Student: The target is an ASCH domain-containing protein from Acidimicrobiales. Its site is a set of strands with neighbouring loops and helices, and the binder is an antibody Fv.

Target sequence: MTIDAVRDQTKTVTRRKVGSWESLKPGDRLTLIEKGMGLPKGAKQVVICEVEVVDVRVEPLSRITEAECAAEGFPQYTPFEFAAFWMAGHGYALPADERAVNRVLCRRIEWRYLDGEPS

Starting design: VH: QVQLLESGGKLVKPGGSLRLSCAASGFFIRMYDMIWIRQAPGKGLEWISYIMAKDGYTIYADSLMGRFTISRDNAKNSLYLQMNSLRTEDTAVYYCARDDFILIILPGDSDVENHWGQGTLVTVSS VL: DIVMTQSPLSLPVTPGEPASISCRSSQSVVNDNGVSLLEWYLQKPGQSPQLLIYLVSFRASGVPDRFSGSGSGTDFTLKISRVEAEDAGVYYCMQDVQAPFTFGGGTKVEIK

The predicted pose of the binder on its target:
Amino acid sequence: MTIDAVRDQTKTVTRRKVGSWESLKPGDRLTLIEKGMGLPKGAKQVVICEVEVVDVRVEPLSRITEAECAAEGFPQYTPFEFAAFWMAGHGYALPADERAVNRVLCRRIEWRYLDGEPS
Amino acid sequence: QVQLLESGGKLVKPGGSLRLSCAASGFFIRMYDMIWIRQAPGKGLEWISYIMAKDGYTIYADSLMGRFTISRDNAKNSLYLQMNSLRTEDTAVYYCARDDFILIILPGDSDVENHWGQGTLVTVSS
Amino acid sequence: DIVMTQSPLSLPVTPGEPASISCRSSQSVVNDNGVSLLEWYLQKPGQSPQLLIYLVSFRASGVPDRFSGSGSGTDFTLKISRVEAEDAGVYYCMQDVQAPFTFGGGTKVEIK
Repeated sequence: MTIDAVRDQTKTVTRRKVGSWESLKPGDRLTLIEKGMGLPKGAKQVVICEVEVVDVRVEPLSRITEAECAAEGFPQYTPFEFAAFWMAGHGYALPADERAVNRVLCRRIEWRYLDGEPS
Repeated sequence: QVQLLESGGKLVKPGGSLRLSCAASGFFIRMYDMIWIRQAPGKGLEWISYIMAKDGYTIYADSLMGRFTISRDNAKNSLYLQMNSLRTEDTAVYYCARDDFILIILPGDSDVENHWGQGTLVTVSS
Repeated sequence: DIVMTQSPLSLPVTPGEPASISCRSSQSVVNDNGVSLLEWYLQKPGQSPQLLIYLVSFRASGVPDRFSGSGSGTDFTLKISRVEAEDAGVYYCMQDVQAPFTFGGGTKVEIK
């Protein structure tokens, strides 16, 4: 879903449920792994990269903007479409309207890509 | 919340055709990769086909020999499997599943899950 | 195709006792970053399969911590520290490093 955005380094933000990633802080390193369910026969998975966390905060899911949809790796989604997608992937009912999105908190994690540095 | 409900499984004769449906609720099918998996009676699981959310790219197990087609209808929020030239070895319970984990973040990504339907039985017999 | 071989095929267990299931692949399931792409599923009687473990050792959402996975390369193990009645069913390993994605033949865990 976001693999192309990881490859071209346009994905810089992800959102997780509150309660996960509690100890994560700026300066921490994360490894991004592509799970390759859609790969051609015999192809190896796309190379995983390492990133450095630059910001972590809890915020309402509704604060996502069109620009941040692109930073999430979904430039084709409106903020409401992204919120519906996120909620369905995290155990929430589909939102009836934007007010339902306002009631959902998420942990927003932002990173920068490490320029070829091995860990 | 998330539910997948397969339908359309029935008795068909060898050489026949059948279309299975998978009705999705609790999410928009256009936003997720979707999978068909089958299980012959008393046997293990076999992955058979995949459709990507992003561009509709489809993948099939080689064992199907081009006889099956995966598709979706975003307006009906449904996934389909068109099965042609059916053989007795295609007898199985057919499951649809939603694939939730394409990008995994280490360490500590604990929110991964997937969802399967209850299955629909296809019997291919003279 | 990568062949996944499980043992044992059948595993009767007394409630409260540990259980261990082996999975071996015919080829490496390690990706370019050294990560083994190996999953475990449970199919309880009369139910569809459910994900237990991904990336060898990470528990899926809602999976109790009595389930643990280990291994690398071609040799993998699922352990249940104390089997409960609701753990009965058929356990499958699966590789998703390359298509076609393939499942092991299954291990039937029976509660005595």

Tutor: Every structure and binding effect here is computed, not measured. Numbering is sequential along each chain; binder residues carry VH or VL, and unprefixed residues are the target's. Initially, CDR-H3 pairs backbone to backbone with T31, I33 and K35, while VL E39 and VL D96 form salt bridges with K35.

Student: Is it correct that VL P100T + VL F101I outperforms the start?

Tutor: No, predicted binding is on par, so the start remains the current lead. VL P100 rests against K41 and VL F101 grazes G38, while neither replacement keeps a steady contact. Those loop contacts seem dispensable.

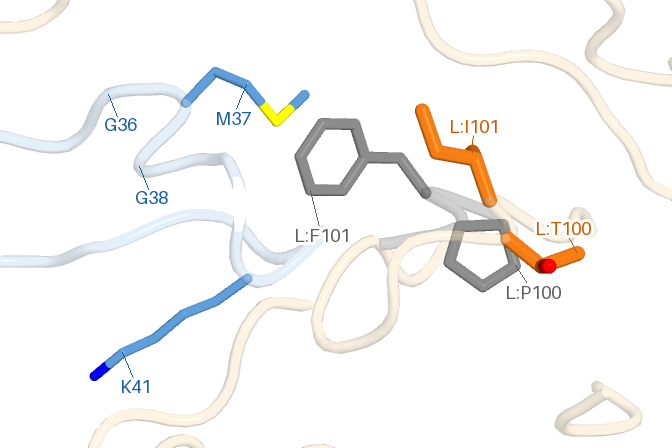
VL P100T + VL F101I near G38 and K41, with old side chains gray, new ones orange and target residues blue. Dashes in these pictures mark polar contacts in a single prediction; the discussion ignores those that don't recur across predictions.

Student: Would VH F28V + VH K54N disrupt binding?

Tutor: No, it enhances predicted binding and becomes the current lead. The smaller CDR-H1 side chain leaves A84 and L94, and VH 54 brushes M1 instead of D4. The binder resettles, bringing VH M52 against M37 and VL N33 against V46. That new fit may explain the gain, but neither mutation is isolated.

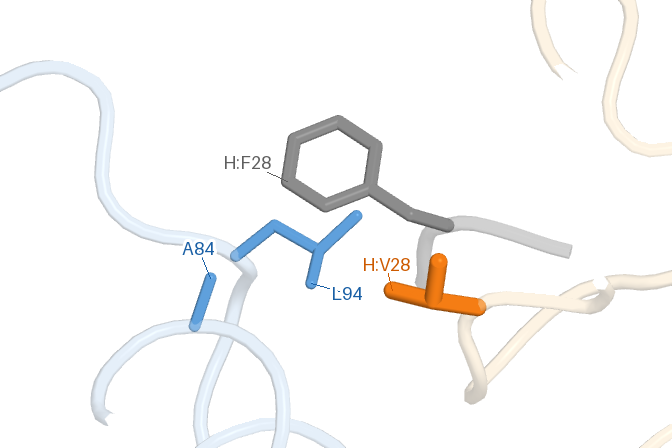
VH F28V with A84 and L94.

Student: Where does VH L103F + VH P107Y stand against the current lead?

Tutor: Level in the predictions, so it is not kept. VH 103 trades contact with V6, K11 and E34 for backbone pairing with I33. VH 107, formerly skimming R29 and L30, hydrogen-bonds to D28. CDR-H3 seems to slide along the strand into a comparable arrangement.

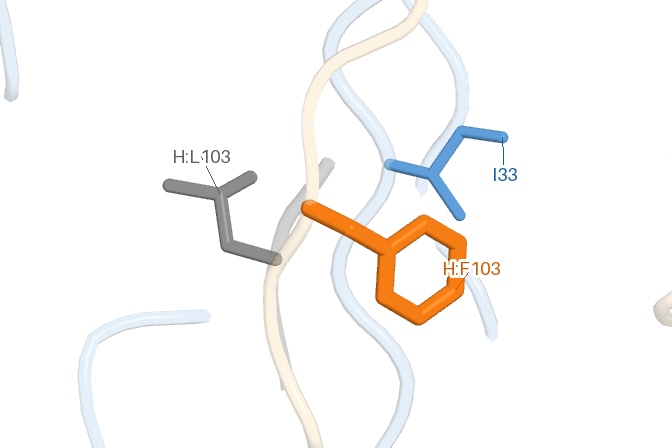
VH L103F beside I33, with the old binder laid onto the new pose.

Student: Rate VL N33W + VL L37W as a modification.

Tutor: Most likely harmful to predicted binding. VL 33 keeps its hydrogen bond to the V46 backbone and adds I48, but VL 37 moves from K44 and V46 to I33 and K35. The bulky rings may displace the binder, which loses contact between VH M52 and M37.

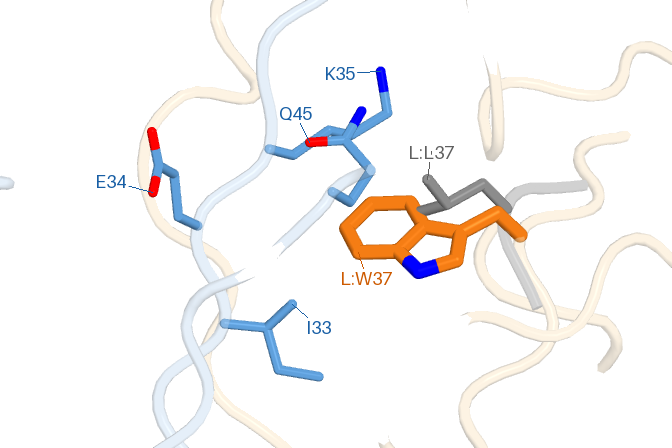
VL L37W near I33 and K35, with the old binder superposed on the new pose.

Student: Is VH L103F + VL V97A favourable?

Tutor: No, it is predicted to be highly unfavourable. In the current lead, VH L103 touches V6, K11 and E34, and VL V97 pairs with the K44 backbone. The mutant has no reliable modelled placement, so contacts cannot explain the drop.

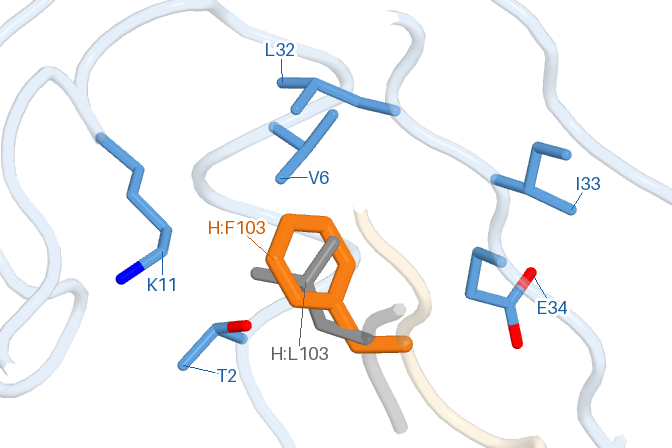
VH L103F with V6, K11 and E34.

Student: Where does VH I104L + VL A99S land?

Tutor: Far below the current lead in predicted binding. The original residues make backbone hydrogen bonds to I33 and G42 respectively, and the mutant's position is too uncertain to read. Branched near the backbone, isoleucine favours strands more than leucine does, which might matter, though either mutation could be responsible.

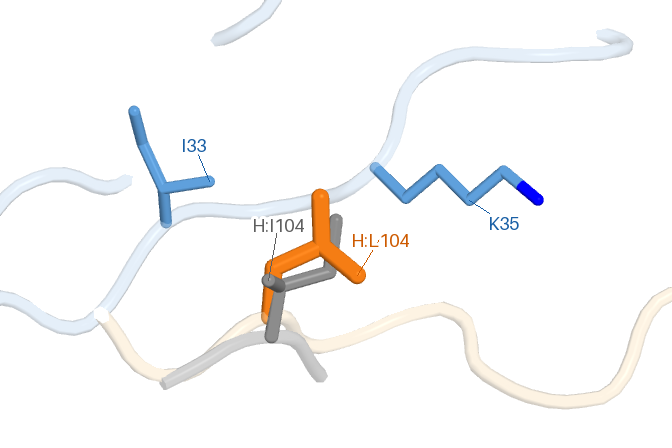
VH I104L with I33 and K35.

Student: Does VH I102S + VL A99N outperform the current lead?

Tutor: No, it is predicted to underperform. Serine keeps the backbone bond to K35 but gives up M1, and asparagine loses alanine's backbone pairing with G42 as the binder moves. Close approach to G42 may suit a small, nonpolar side chain.

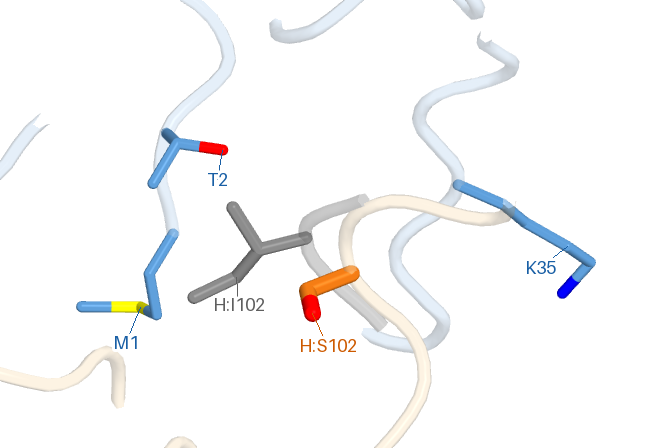
VH I102S with M1, T2 and K35.

Student: Would VH Y57K + VL N31E disrupt binding?

Tutor: No, modelled binding looks undisturbed, and the current lead stays. VH 57 moves from K41 to L39, while VL 31 firms up a glancing contact with V46. VL N33 stops nestling against V46, so gains and losses may cancel.

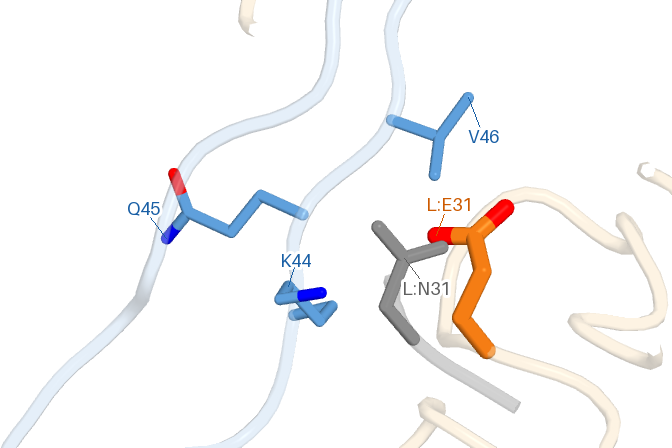
VL N31E with K44, Q45 and V46.

Student: Where does VH Y50D + VL F101Y stand?

Tutor: Level with the current lead, as computed, and it is not adopted. VL 101 stays against K44 and adds a hydrogen bond to the G42 backbone. However, VH 50 loses M37 and its hydrogen bond to K44, which the short aspartate hardly reaches.

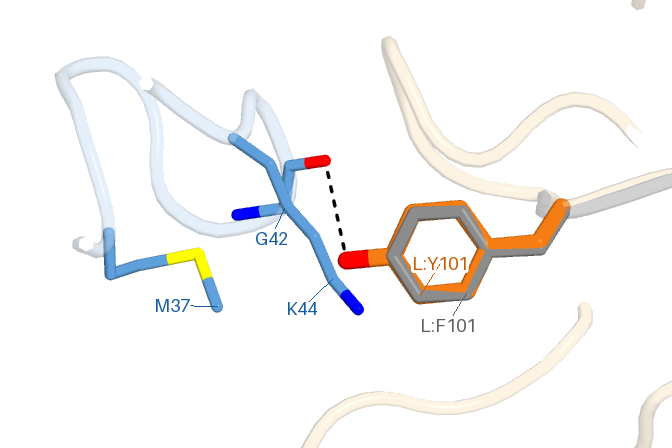
VL F101Y near M37, G42 and K44, with the old binder overlaid on the new pose.

Student: How do you rate VH I102G + VL V97W?

Tutor: Most likely beneficial, by prediction, and this mutant becomes the current lead. Tryptophan keeps the backbone pairing with K44 and adds contact with A43. Glycine surrenders M1 and the K35 backbone bond, while neighbouring VH L103 gains a backbone hydrogen bond to R16. Broader packing, a more pliable CDR-H3 or both could contribute.

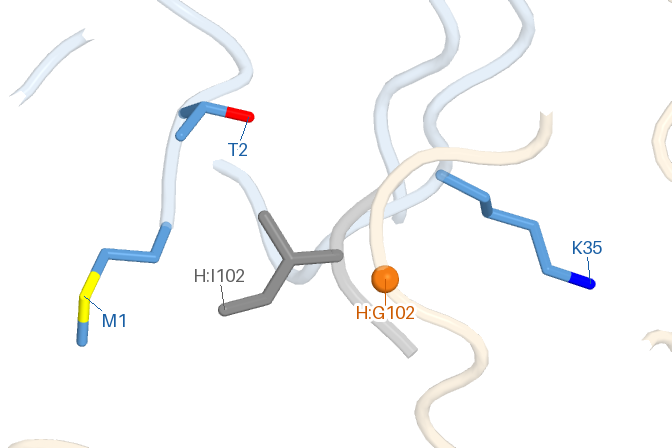
VH I102G with M1, T2 and K35.

Student: Is VH I104L + VL F58D a favourable change?

Tutor: No, predicted binding falls sharply. Both original residues lie against I33. Leucine loses that contact and its backbone pairing, meeting W111 instead, and aspartate holds nothing steadily. Uncovering hydrophobic I33 is a plausible cost. VH I104L again accompanies a large loss, though never alone.

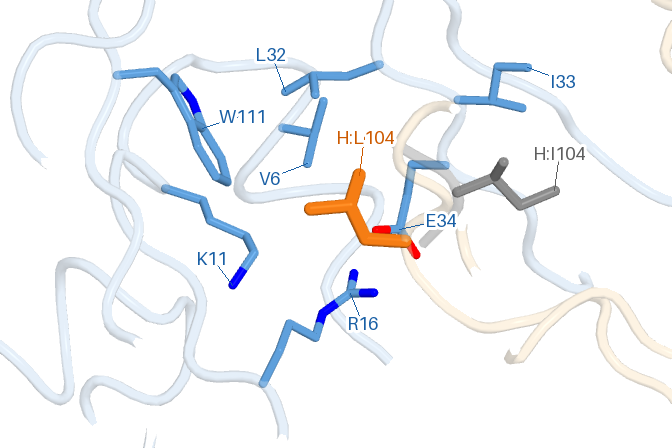
VH I104L with L32, I33, E34 and W111.

Student: Where does VL N31D + VL W97V land?

Tutor: Far below the current lead in the predictions. VL 31 still only skims K44 to V46, but valine loses A43 and the K44 backbone bond, and the binder repositions. Valine makes that bond in an earlier lead, so the loss probably also depends on VL D31 or VH G102.

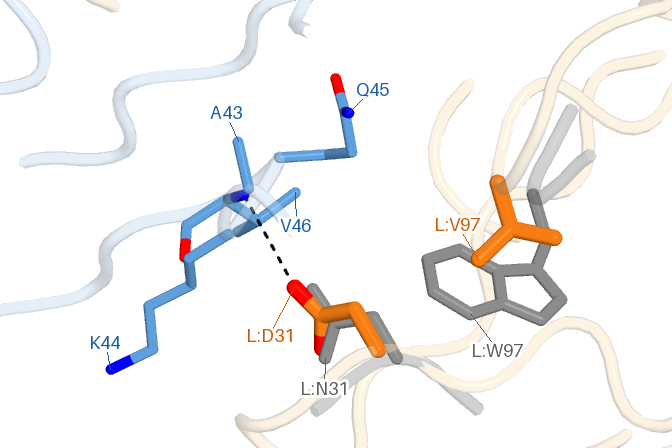
VL N31D + VL W97V with A43, K44, Q45 and V46.

Student: Is it correct to say VH Y57L + VH I105L outperforms the current lead?

Tutor: Yes, it is predicted to, and it takes over. VH 105 stays among W21, L30 and L32, exchanging T14, R16 and W111 for I109. VH 57 leaves K41 and just brushes L39. Leucine may fit the hydrophobic pocket better at VH 105, but the two effects are not separated.

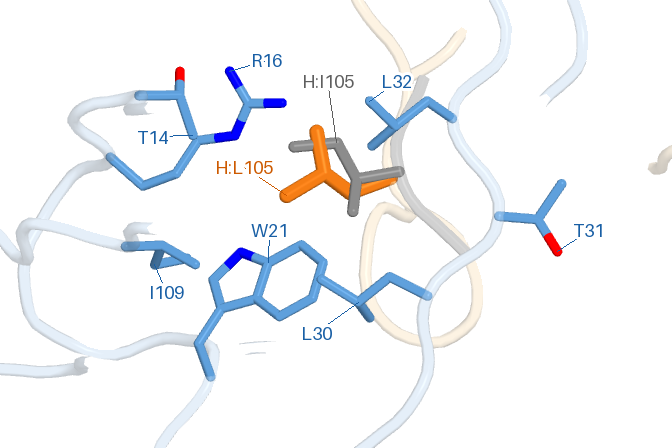
VH I105L with W21, L30, L32 and I109.

Student: Would VH L105V + VH E113Q disrupt binding?

Tutor: Yes, predicted binding is severely disrupted. Valine still meets W21, L30 and L32 but swaps I109 for W111, and VH L103 loses its bond to R16. VH 113 has no lasting contact before or after, so I suspect the shorter valine underfills the pocket.

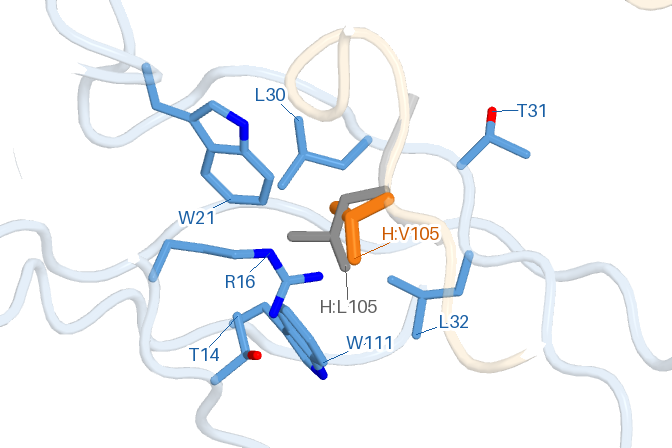
VH L105V with W21, L30, L32 and W111.

Student: Where does VH E113Q + VL L37Y stand?

Tutor: Level in predicted binding, so the current lead stays. As the binder shifts, VL 37 keeps K35, trades K44 and V46 for I33 and Q45, and hydrogen-bonds to the E34 backbone. VH 113 now grazes G89 and G91. Its apparent tolerance of glutamine points towards VH L105V in the previous loss.

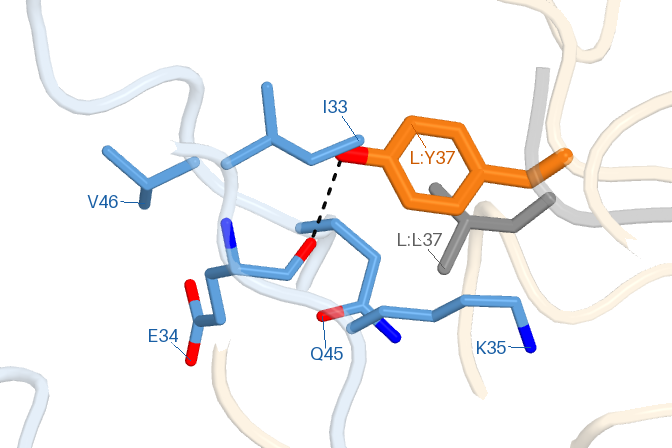
VL L37Y near I33, E34, K35 and Q45, with the old binder laid onto the new pose.

Student: Which design is best overall?

Tutor: The one carrying VH F28V + VH K54N + VH Y57L + VH I102G + VH I105L + VL V97W. It is predicted to bind far better than the start, with a confidently modelled interface.

Its sequence: VH: QVQLLESGGKLVKPGGSLRLSCAASGFVIRMYDMIWIRQAPGKGLEWISYIMANDGLTIYADSLMGRFTISRDNAKNSLYLQMNSLRTEDTAVYYCARDDFGLILLPGDSDVENHWGQGTLVTVSS VL: DIVMTQSPLSLPVTPGEPASISCRSSQSVVNDNGVSLLEWYLQKPGQSPQLLIYLVSFRASGVPDRFSGSGSGTDFTLKISRVEAEDAGVYYCMQDWQAPFTFGGGTKVEIK

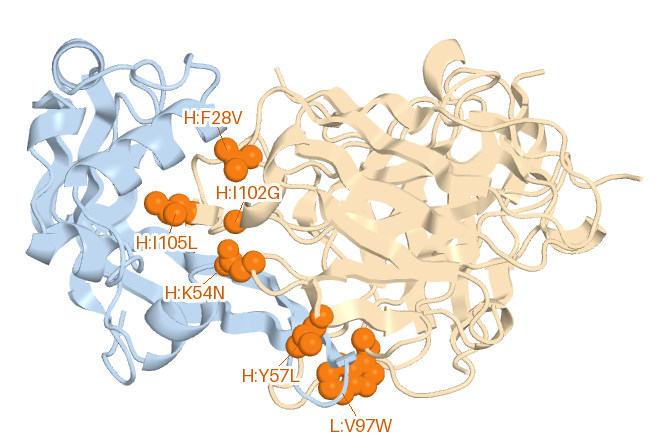
The final complex, with the target pale blue, the binder pale orange and side chains differing from the start as orange spheres.

Student: What does this target want from a binder?

Tutor: The predictions favour a strand-like CDR-H3, with VH I104 and VH L106 pairing with the I33 and T31 backbones, and leucine at VH 105 among W21, L30, L32 and I109. They favour tryptophan at VL 97 against A43, at least alongside glycine at VH 102. Acidic side chains meet the positive charges: VH D109 at R16, VL E39 and VL D96 at K35, and VH D99 and VL D96 at K44. Aromatic and nonpolar ones cover the rest, including VL F58 at I33 and VH Y50 and VH M52 at M37.

Since the mutations come in pairs, the warnings are inferences. The predictions argue against leucine at VH 104, valine at VH 105, aspartate at VL 58, polar replacements at VL 99, and tryptophans at VL 33 and VL 37 together.